# Reading a nanobody interface on yeast RAM2

The target is Saccharomyces cerevisiae RAM2, the alpha subunit of protein farnesyltransferase and geranylgeranyltransferase type-1: MEEYDYSDVKPLPIETDLQDELCRIMYTEDYKRLMGLARALISLNELSPRALQLTAEIIDVAPAFYTIWNYRFNIVRHMMSESEDTVLYLNKELDWLDEVTLNNPKNYQIWSYRQSLLKLHPSPSFKRELPILKLMIDDDSKNYHVWSYRKWCCLFFSDFQHELAYASDLIETDIYNNSAWTHRMFYWVNAKDVISKVELADELQFIMDKIQLVPQNISPWTYLRGFQELFHDRLQWDSKVVDFATTFIGDVLSLPIGSPEDLPEIESSYALEFLAYHWGADPCTRDNAVKAYSLLAIKYDPIRKNLWHHKINNLN

The starting binder is a 124-residue nanobody (VHH): QVQLVESGGGMVQPGGSLRLSCAASGFIFSIYAMSWVRRAPGKGPEWVSTISGSGGSTSYADSVKGRFTISRDNAKNTLYLQMNSLKPEDTALYYCARDLTTYYDSSGSEMDYWGQGTQVTVSS

This is the structural model for those sequences.
């Protein structure tokens, strides 16, 4: 880090408001100096190497401060336009931002700033984004902001080439990872104009295989339902998925609804929920849906019994 | 600024050994795959070896398997290539490169930063 001379700059103090005074005492003298210098340089519209370094120091101690990120963007945009190698300049900024990301893994403003840099970049690369995305997802596989940024990248680059395989790998690593299942759906919704019958059949088999491994996992059942809702006019799965889901509930629908102790255990309450939803969509199977929801309320998911009673009421 | 500086090249007899080093700076070394690429006189670039960011996965060109070992020290930001049983056909300028290649794209390499190279000459 270069040390810059600010002796020509008079720091601007925070203008006081009586309602704000109670919270201000928590700032260090170094913080007050940095912010005072920043306010002064912003007011002068100074877009310089020392201003760039000042924003980095402030981001290090106050990474949520939107105004500083906006000021840094303006400095970067100005300085890159004067650079002999614009691509190299912005790639250095992205490398700096990777380090900020490591030190601030829960800061969402970093990802918004990164989008702005890619939009500015004359030759952006999705492959260049993958190392930091992988690192952050490996650290927290449910980090909403990182997943949102990856989805944005897919759309920005119009590149979904590796996303199905990536989602598959994460599901192999942790079959309960709902973010990976959601990203797989994102792929099918966005990557293709036309999905072939072979692709749809292969996807059904993938879903069924993962359910078979862990039948009481909510993620693939929710995914299956969502997949059917989105592609129902192109699917001829109804008997196949009903037969499949039925294997996880045994004979429970043939039994009288009595007390919970009279009902057997089932392999998946989510199978029963899926079947209830499926049968509820057709008046010819409504009685089956009512029975399935009743069984969920009584034994297989009584914590949500008010939801199941509500579903039954809406069928009538 | 990203810098990759190779060292450890020189002249060696056939059957000899050399260890190349590459000092990296200006980026988070540990999250990038790294590669060695060589260019023999009058020939185009030839991929030699790749190591994952963690060091957990390595791959080698068929021409060097069993003789060369790629490694890295993420605490020192340094990439290594141990070259044993050297042959005259290993004579080349050896480059260190930051590699963007993913696991599923092993046939396509995208290396965004290169060093200046270090010369390896194998002759009697």
């Amino acid at each position: 880090m270069e040390e810059y001379d600010y002796s020509d700059v008079k720091p601007l103090p925070i203008e006081t408001d009586l309602q704000d005074e109670l919270c201000r005492i928590m700032y260090t003298e170094d913080y007050k100096r940095l912010m005072g210098l920043a306010r002064a340089l912003i007011s002068l519209n100074e877009l310089s190497p020392r201003a760039l370094q000042l924003t980095a120091e402030i981001i290090d101690v106050a990474p949520a401060f939107y105004t500083i990120w906006n000021y840094r963007f303006n400095i970067v945009r100005h300085m890159m336009s004067e650079s002999e190698d614009t691509v190299l300049y912005l790639n250095k900024e992205l490398d700096w931002l990777d380090e900020v990301t490591l030190n601030n893994p829960k800061n969402y403003q970093i990802w918004s700033y990164r989008q702005s840099l890619l939009k500015l970049h004359p030759s952006p690369s999705f492959k260049r984004e993958l190392p930091i995305l992988k690192l952050m997802i490996d650290d927290d596989s449910k980090n909403y902001h990182v997943w949102s940024y990856r989805k944005w990248c897919c759309l920005f680059f119009s590149d979904f080439q590796h996303e199905l395989a990536y989602a598959s790998d994460l599901i192999e690593t942790d079959i309960y990872n709902n973010s990976a299942w959601t990203h797989r759906m994102f792929y099918w919704v966005n990557a293709k104009d036309v999905i072939s019958k072979v692709e749809l059949a292969d996807e059904l088999q993938f879903i069924m295989d993962k359910i078979q491994l862990v039948p009481q996992n909510i993620s693939p059942w929710t995914y299956l339902r969502g997949f059917q809702e989105l592609f129902h006019d192109r699917l001829q799965w109804d008997s196949k998925v009903v037969d499949f889901a039925t294997t996880f509930i045994g004979d429970v629908l043939s039994l009288p609804i009595g007390s919970p102790e009279d009902l057997p255990e089932i392999e998946s309450s989510y199978a029963l929920e899926f079947l209830a939803y499926h049968w509820g969509a057709d008046p010819c199977t409504r009685d089956n849906a009512v029975k399935a929801y009743s069984l969920l309320a009584i034994k297989y998911d009584p914590i949500r019994k008010n939801l199941w009673h509500h579903k039954i009421n809406n069928l009538n | 600024q990203v810098q990759l500086v190779e060292s450890g090249g020189g002249m060696v007899q056939p059957g000899g050994s050399l260890r190349l080093s590459c000092a990296a700076s200006g980026f988070i070394f540990s999250i990038y795959a790294m590669s060695w690429v060589r260019r023999a006189p009058g020939k185009g670039p030839e991929w030699v070896s790749t190591i994952s960011g963690s060091g957990g996965s390595t791959s080698y060109a068929d021409s060097v398997k069993g003789r060369f070992t790629i490694s890295r020290d993420n605490a020192k930001n340094t990439l290594y290539l141990q070259m044993n049983s050297l042959k005259p056909e290993d004579t080349a300028l050896y480059y260190c490169a930051r590699d963007l290649t993913t696991y599923y794209d092993s046939s396509g390499s995208e290396m965004d930063y290169w060093g200046q190279g270090t010369q390896v000459t194998v002759s009697s």

The site on RAM2 is mostly helical and draws on target residues 88–102, 125–138 and 161–169, where hydrophobic side chains lie among many charged ones. All structures and outcomes here are computed, so each statement about binding is a prediction rather than a measurement.

Each variant is compared with the parent, meaning the best design at that point. Numbering is sequential along each chain and follows no antibody scheme. Residues belong to the nanobody unless marked as the target's.

## The far end of CDR3, and I31 in CDR1

The first variant is M111Y in CDR3, and predicted binding is stronger. The starting nanobody cannot be placed reliably on RAM2, whereas this one can. Y111 itself makes no consistent contact with the target, so direct contacts don't explain the gain. This becomes the parent.

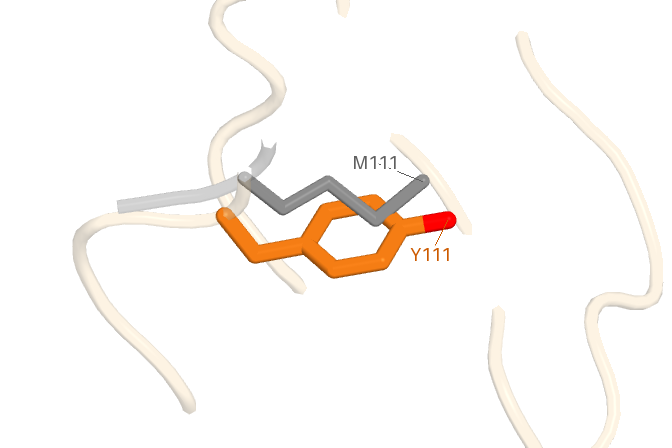
M111Y, with the old side chain gray and the new one orange; target residues, blue in close-ups, are too distant to appear here. Throughout, dashed lines are the polar contacts of just the one model drawn; the discussion ignores those that don't recur across predictions.

With I31V+Y111F, predicted binding is far weaker, and the parent stays. I31 in CDR1 sits against a hydrophobic patch formed by target P131, I132 and L135, but the variant has no dependable binding mode. Valine is one carbon shorter and may fill that patch poorly, although its effect can't be separated from that of Y111F.

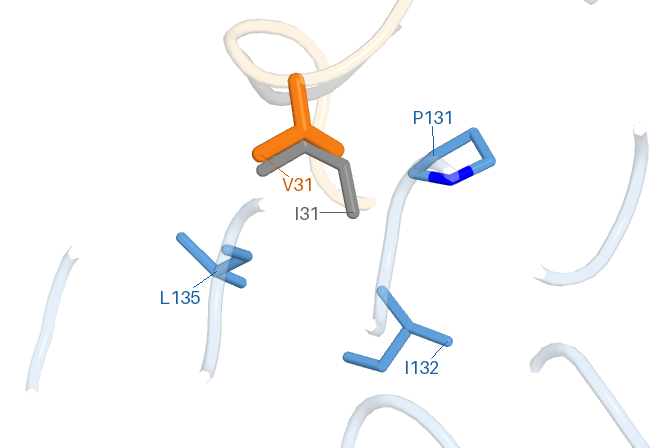
I31V beside target P131, I132 and L135.

S109P+Y111F probably reduces predicted binding and is dropped. Neither CDR3 position holds a contact in the parent, yet the model no longer settles on a placement. Proline restricts the backbone and could distort the loop, but the contacts offer no explanation.

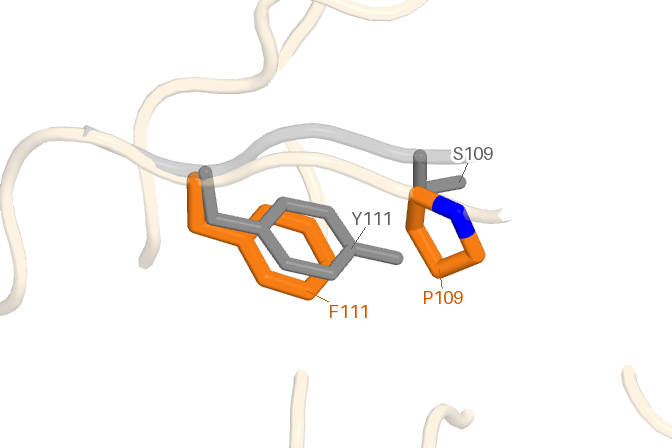
S109P+Y111F, with no target residue near enough to draw.

## The middle of CDR3, with edits in the other loops

T102P+D105E+S106A+S107L+Y111F slightly improves predicted binding, and all five edits carry forward. Where T102 touches only target L130, P102 also reaches target K127. E105 keeps the salt bridge that D105 makes to that lysine, while positions 106, 107 and 111 have no lasting contacts before or after. Y104 loses its hydrogen bond to target D169. The wider packing at 102 may help, but this variant isolates nothing.

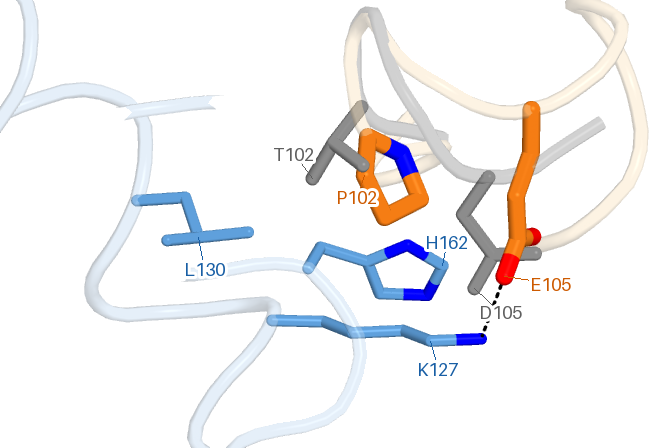
D105E and T102P near target K127, L130 and H162.

Predicted binding is weaker with the lone reversion P102T, so proline stays. The threonine loses the ring's contacts with target K127 and L130. In exchange, Y103 meets target L130, and Y104 gains packing against target A165 and a hydrogen bond to target D169. These additions apparently don't make up for the proline's packing, or for the shape it gives the loop.

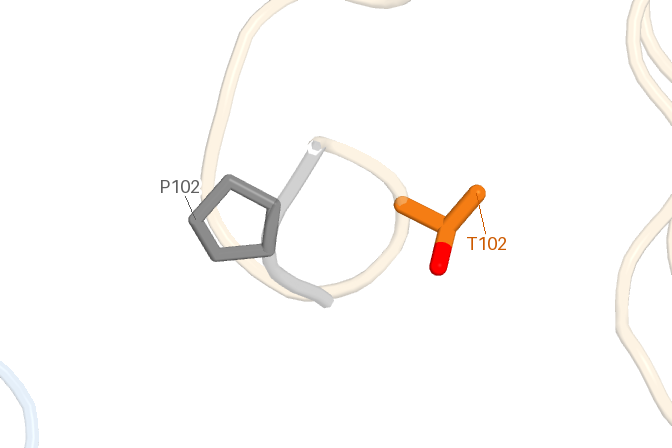
P102T, with the old binder laid onto the new pose and no target residue close enough to show.

G26H+Y104K greatly reduces predicted binding and is discarded, with no reliable placement. In the parent, G26 in CDR1 just grazes target D95 and E99, and Y104 lies against target L130 and H162. Histidine could crowd a spot suited to glycine, while lysine gives up a flat aromatic surface. Either edit could be responsible.

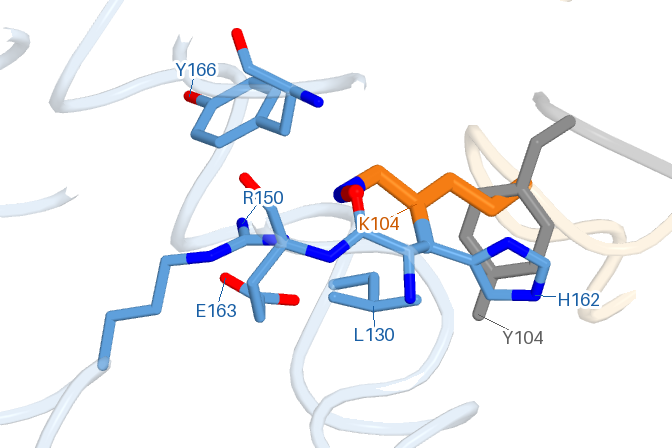
Y104K among target L130, R150, H162, E163 and Y166.

For E105D+A106S+L107S, predicted binding is slightly weaker, so the parent keeps E105, A106 and L107. Both acids at 105 form the salt bridge to target K127, and the other two positions make no steady contact in either form. The contacts leave this small loss unexplained.

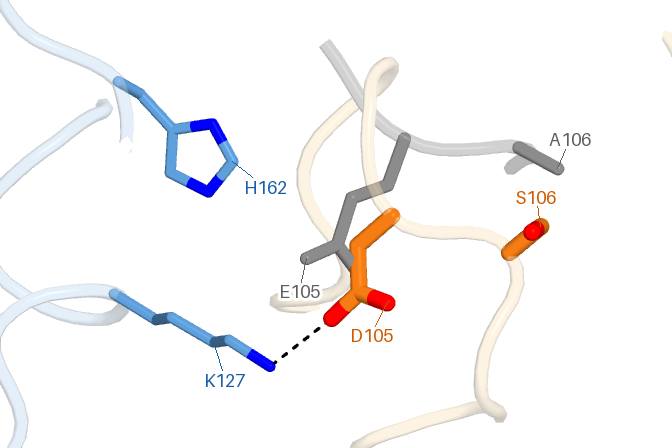
E105D and A106S near target K127 and H162.

## CDR1 and its neighboring loops

I28L+S52R+P102E edits all three CDRs, and predicted binding is much weaker. In the parent, I28 rests on target D98, E99 and L102, P102 rests on target K127 and L130, and S52 has no stable partner. The variant can't be positioned with confidence and is not kept. Replacing a rigid, nonpolar proline with a charge beside a leucine is a plausible cause, though the other edits aren't excluded.

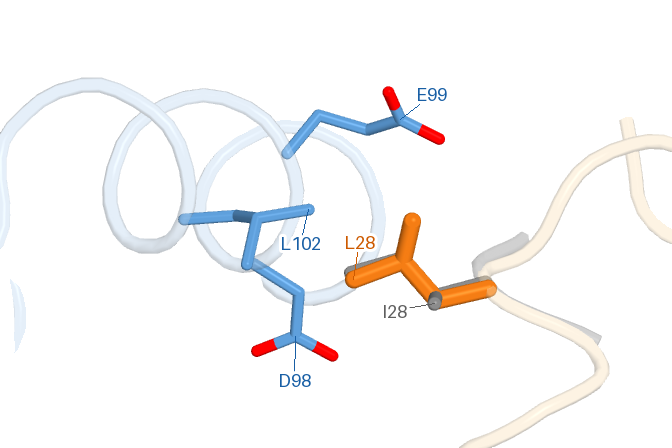
I28L beside target D98, E99 and L102.

Predicted binding is improved by S30K+Y32W in CDR1, which becomes the parent. Y32 hydrogen-bonds to target D98 and touches target P131. W32 gives up that bond, keeps the proline contact and adds target R128. A broad indole ring suits both a proline ring and an arginine side chain. Position 30 has no consistent contact in either form, making tryptophan the likelier contributor, though it isn't tested alone.

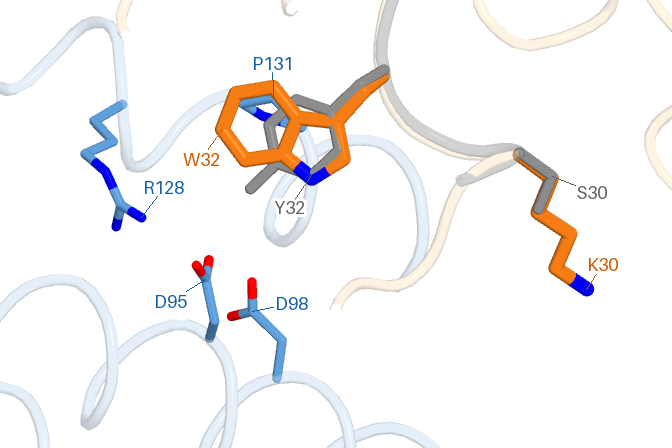
Y32W and S30K with target D95, D98, R128 and P131.

Y103P+S109T in CDR3 leaves predicted binding essentially unchanged, and the parent stands. Y103 has no steady contact, P103 only brushes target H162, and position 109 remains unengaged. Y104 picks up target A165 and the hydrogen bond to target D169, and E105 gains a hydrogen bond to target Q161, while Y113 loses its packing against target L88. The gains and the loss may offset each other.

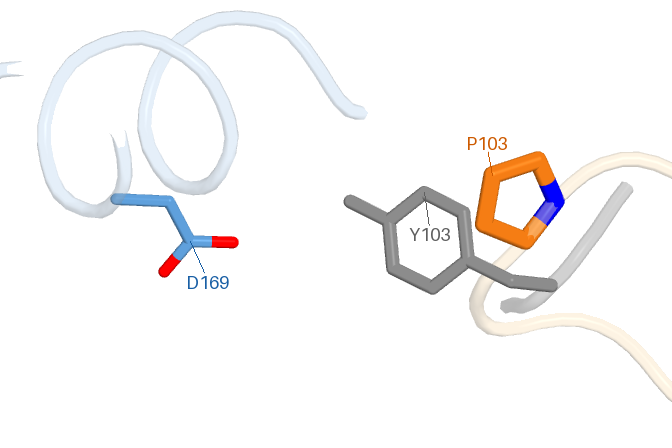
Y103P near target D169.

With I31W alone, predicted binding is sharply reduced, so isoleucine stays. Its fit against target P131, I132 and L135 gives way to a complex with no trustworthy pose. Tryptophan is also hydrophobic but much larger, which suggests that this patch has limited room.

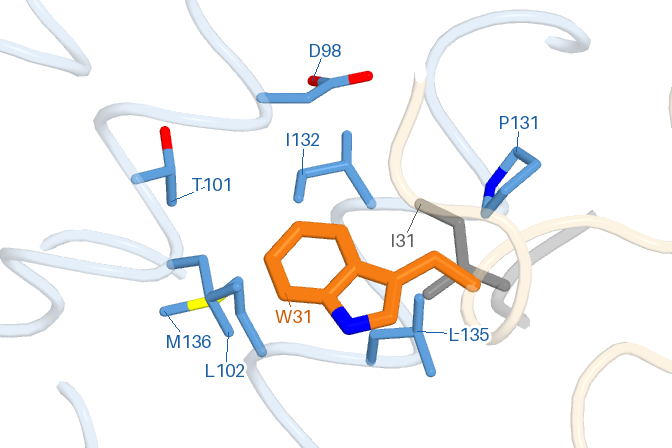
I31W amid target D98, T101, L102, P131, I132, L135 and M136.

I28L+P102N+E105D gives about the same predicted binding and isn't adopted. L28 keeps target D98 and L102 but lets go of target E99. Position 102 shifts from target K127, the proline's only partner in this parent, to target L130, and D105 retains the salt bridge to target K127.

Elsewhere, F27, K30 and I31 gain packing against target D95, L102 and D98, respectively. L100 loses target R128, and Y113 loses both target L88 and its hydrogen bond to target D95. CDR1 seems to gain roughly what CDR3 gives up.

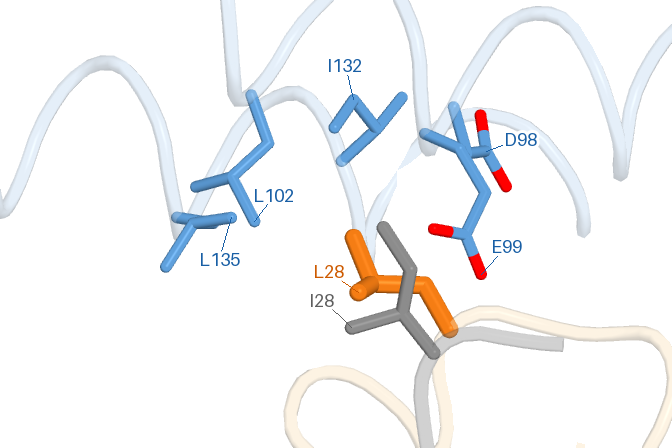
I28L with target D98, E99, L102, I132 and L135.

## CDR3 around target K127 and H162

Predicted binding is effectively unchanged by E105D alone, and the parent keeps glutamate. This time the shorter acid loses the salt bridge to target K127. Y104 also gains target L130, and I31 loses target I132. The bridge from 105 thus looks dispensable, perhaps because an exposed ion pair competes with water.

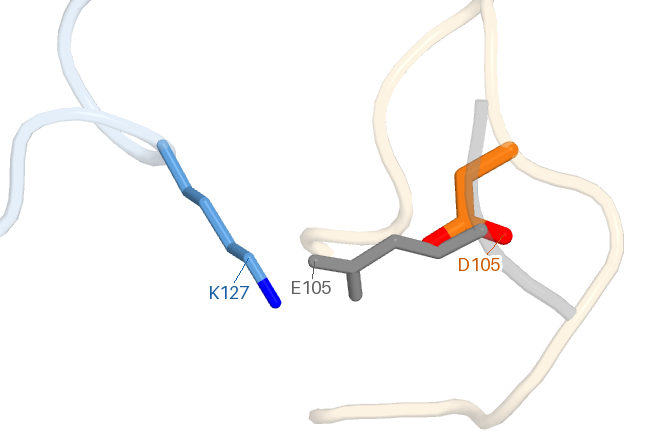
E105D beside target K127.

G53S+P102N+A106E makes predicted binding stronger, and all three edits are kept. N102 trades the proline's contact with target K127 for target L130 and H162. Y104 settles against target A165 and Y166 and hydrogen-bonds to target D169. Positions 53, in CDR2, and 106 have no lasting contacts either way. Asparagine may help seat CDR3, but P102N also appears in an earlier neutral variant, so the credit belongs to the set.

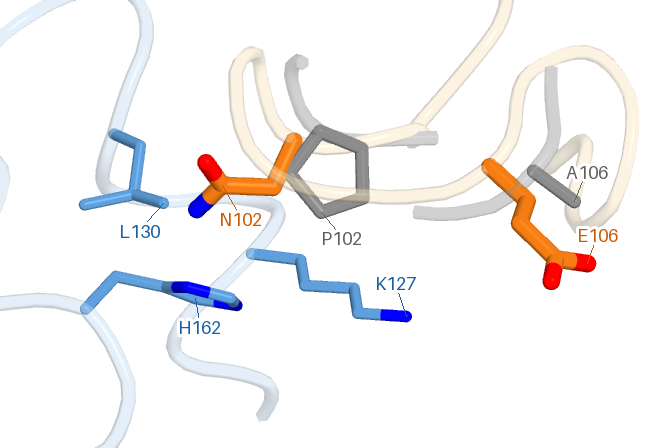
P102N and A106E near target K127, L130 and H162.

## The CDR1 and CDR2 edges

Tested by itself, I28L improves predicted binding and joins the parent. Leucine keeps target D98 and L102 and releases target E99, while neighboring F27 comes to rest on target D95. The two side chains are the same size, so moving the branch point away from the backbone may let CDR1 sit better. The earlier weaker and neutral variants containing I28L show how companion edits or a different parent can hide a benefit.

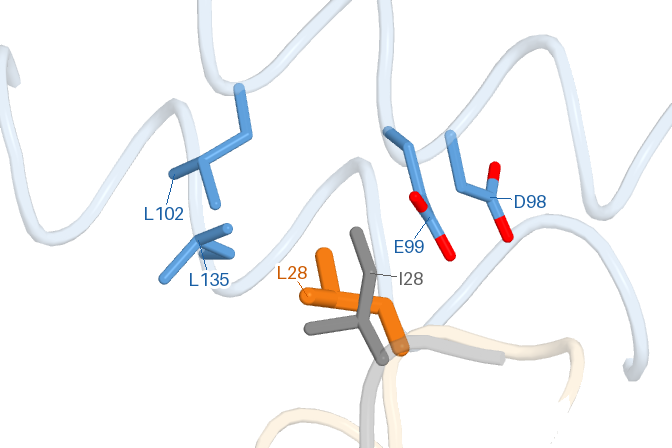
I28L against target D98, E99, L102 and L135.

With S52R+S54E+Y103P+E105D+S109T, predicted binding is slightly stronger, and the set is kept. Unlike S54, E54 in CDR2 engages RAM2, forming a salt bridge with target K134, though it also sits near the like charge of target D138. D105 retains a hydrogen bond to target H162 but loses its packing there and the bridge to target K127. P103 gives up a glancing contact with target D169, and positions 52 and 109 remain without steady partners. The new ion pair may supply the gain, tempered by repulsion, but no edit is isolated.

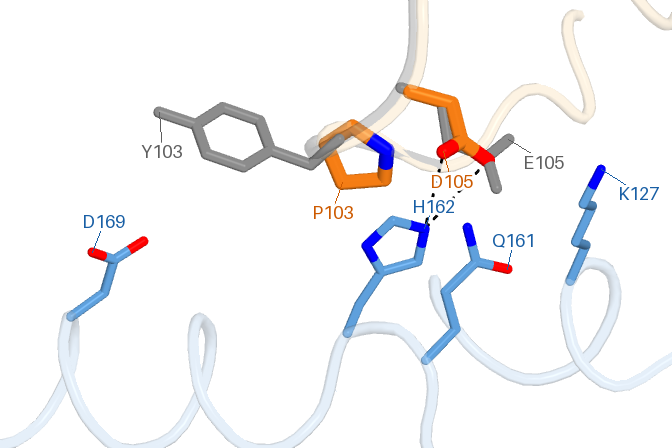
E105D and Y103P with target K127, Q161, H162 and D169.

## The whole interface

That last variant is the best design overall: QVQLVESGGGMVQPGGSLRLSCAASGFLFKIWAMSWVRRAPGKGPEWVSTIRSEGGSTSYADSVKGRFTISRDNAKNTLYLQMNSLKPEDTALYYCARDLTNPYDELGTEFDYWGQGTQVTVSS

Its predicted binding is far stronger than that of the starting nanobody, and its modeled interface is moderately confident.

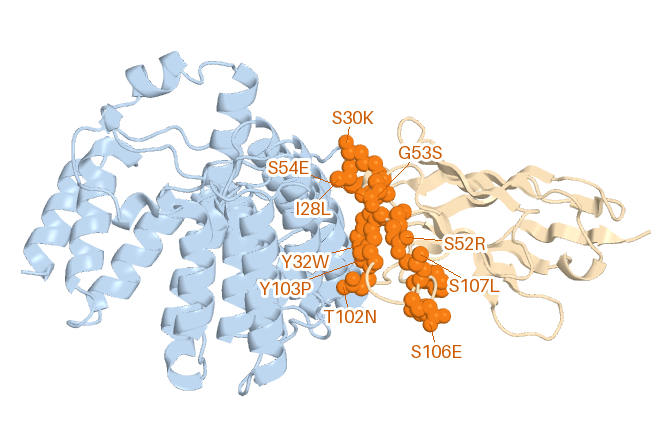
The final complex, with the target pale blue, the binder pale orange and side chains that differ from the start as orange spheres.

In CDR1, the predictions favor hydrophobic side chains of the appropriate shape. Leucine is preferred to isoleucine at 28, where it ends up against target D98, E99 and L102, with F27 and K30 packing nearby. Isoleucine at 31 suits target P131, I132 and L135. A broad aromatic at 32, introduced together with K30, covers target R128 and P131.

In CDR3, they favor a compact residue at 102 that stays on the target near L130: proline over threonine, and asparagine in combination with S53 and E106. L100 lies on target K127 and R128, and aromatic Y104 spans target H162, A165, Y166 and D169. Its hydrogen bond to that aspartate appears in stronger, weaker and unchanged predictions, so it is a poor guide alone.

Complementary charges surround this packing. E54, R98 and E110 pair with target K134, D95 and K127, respectively, although the first two also lie near like charges. Q1 and Y113 hydrogen-bond to target K92 and D95. None of these is tested individually, while position 105 accepts either acid.

The predictions argue most clearly against tryptophan at 31 and threonine in place of proline at 102. Valine at 31, histidine at 26, lysine at 104 and glutamate at 102 also deserve caution, though each appears only alongside other edits in a variant with much weaker predicted binding.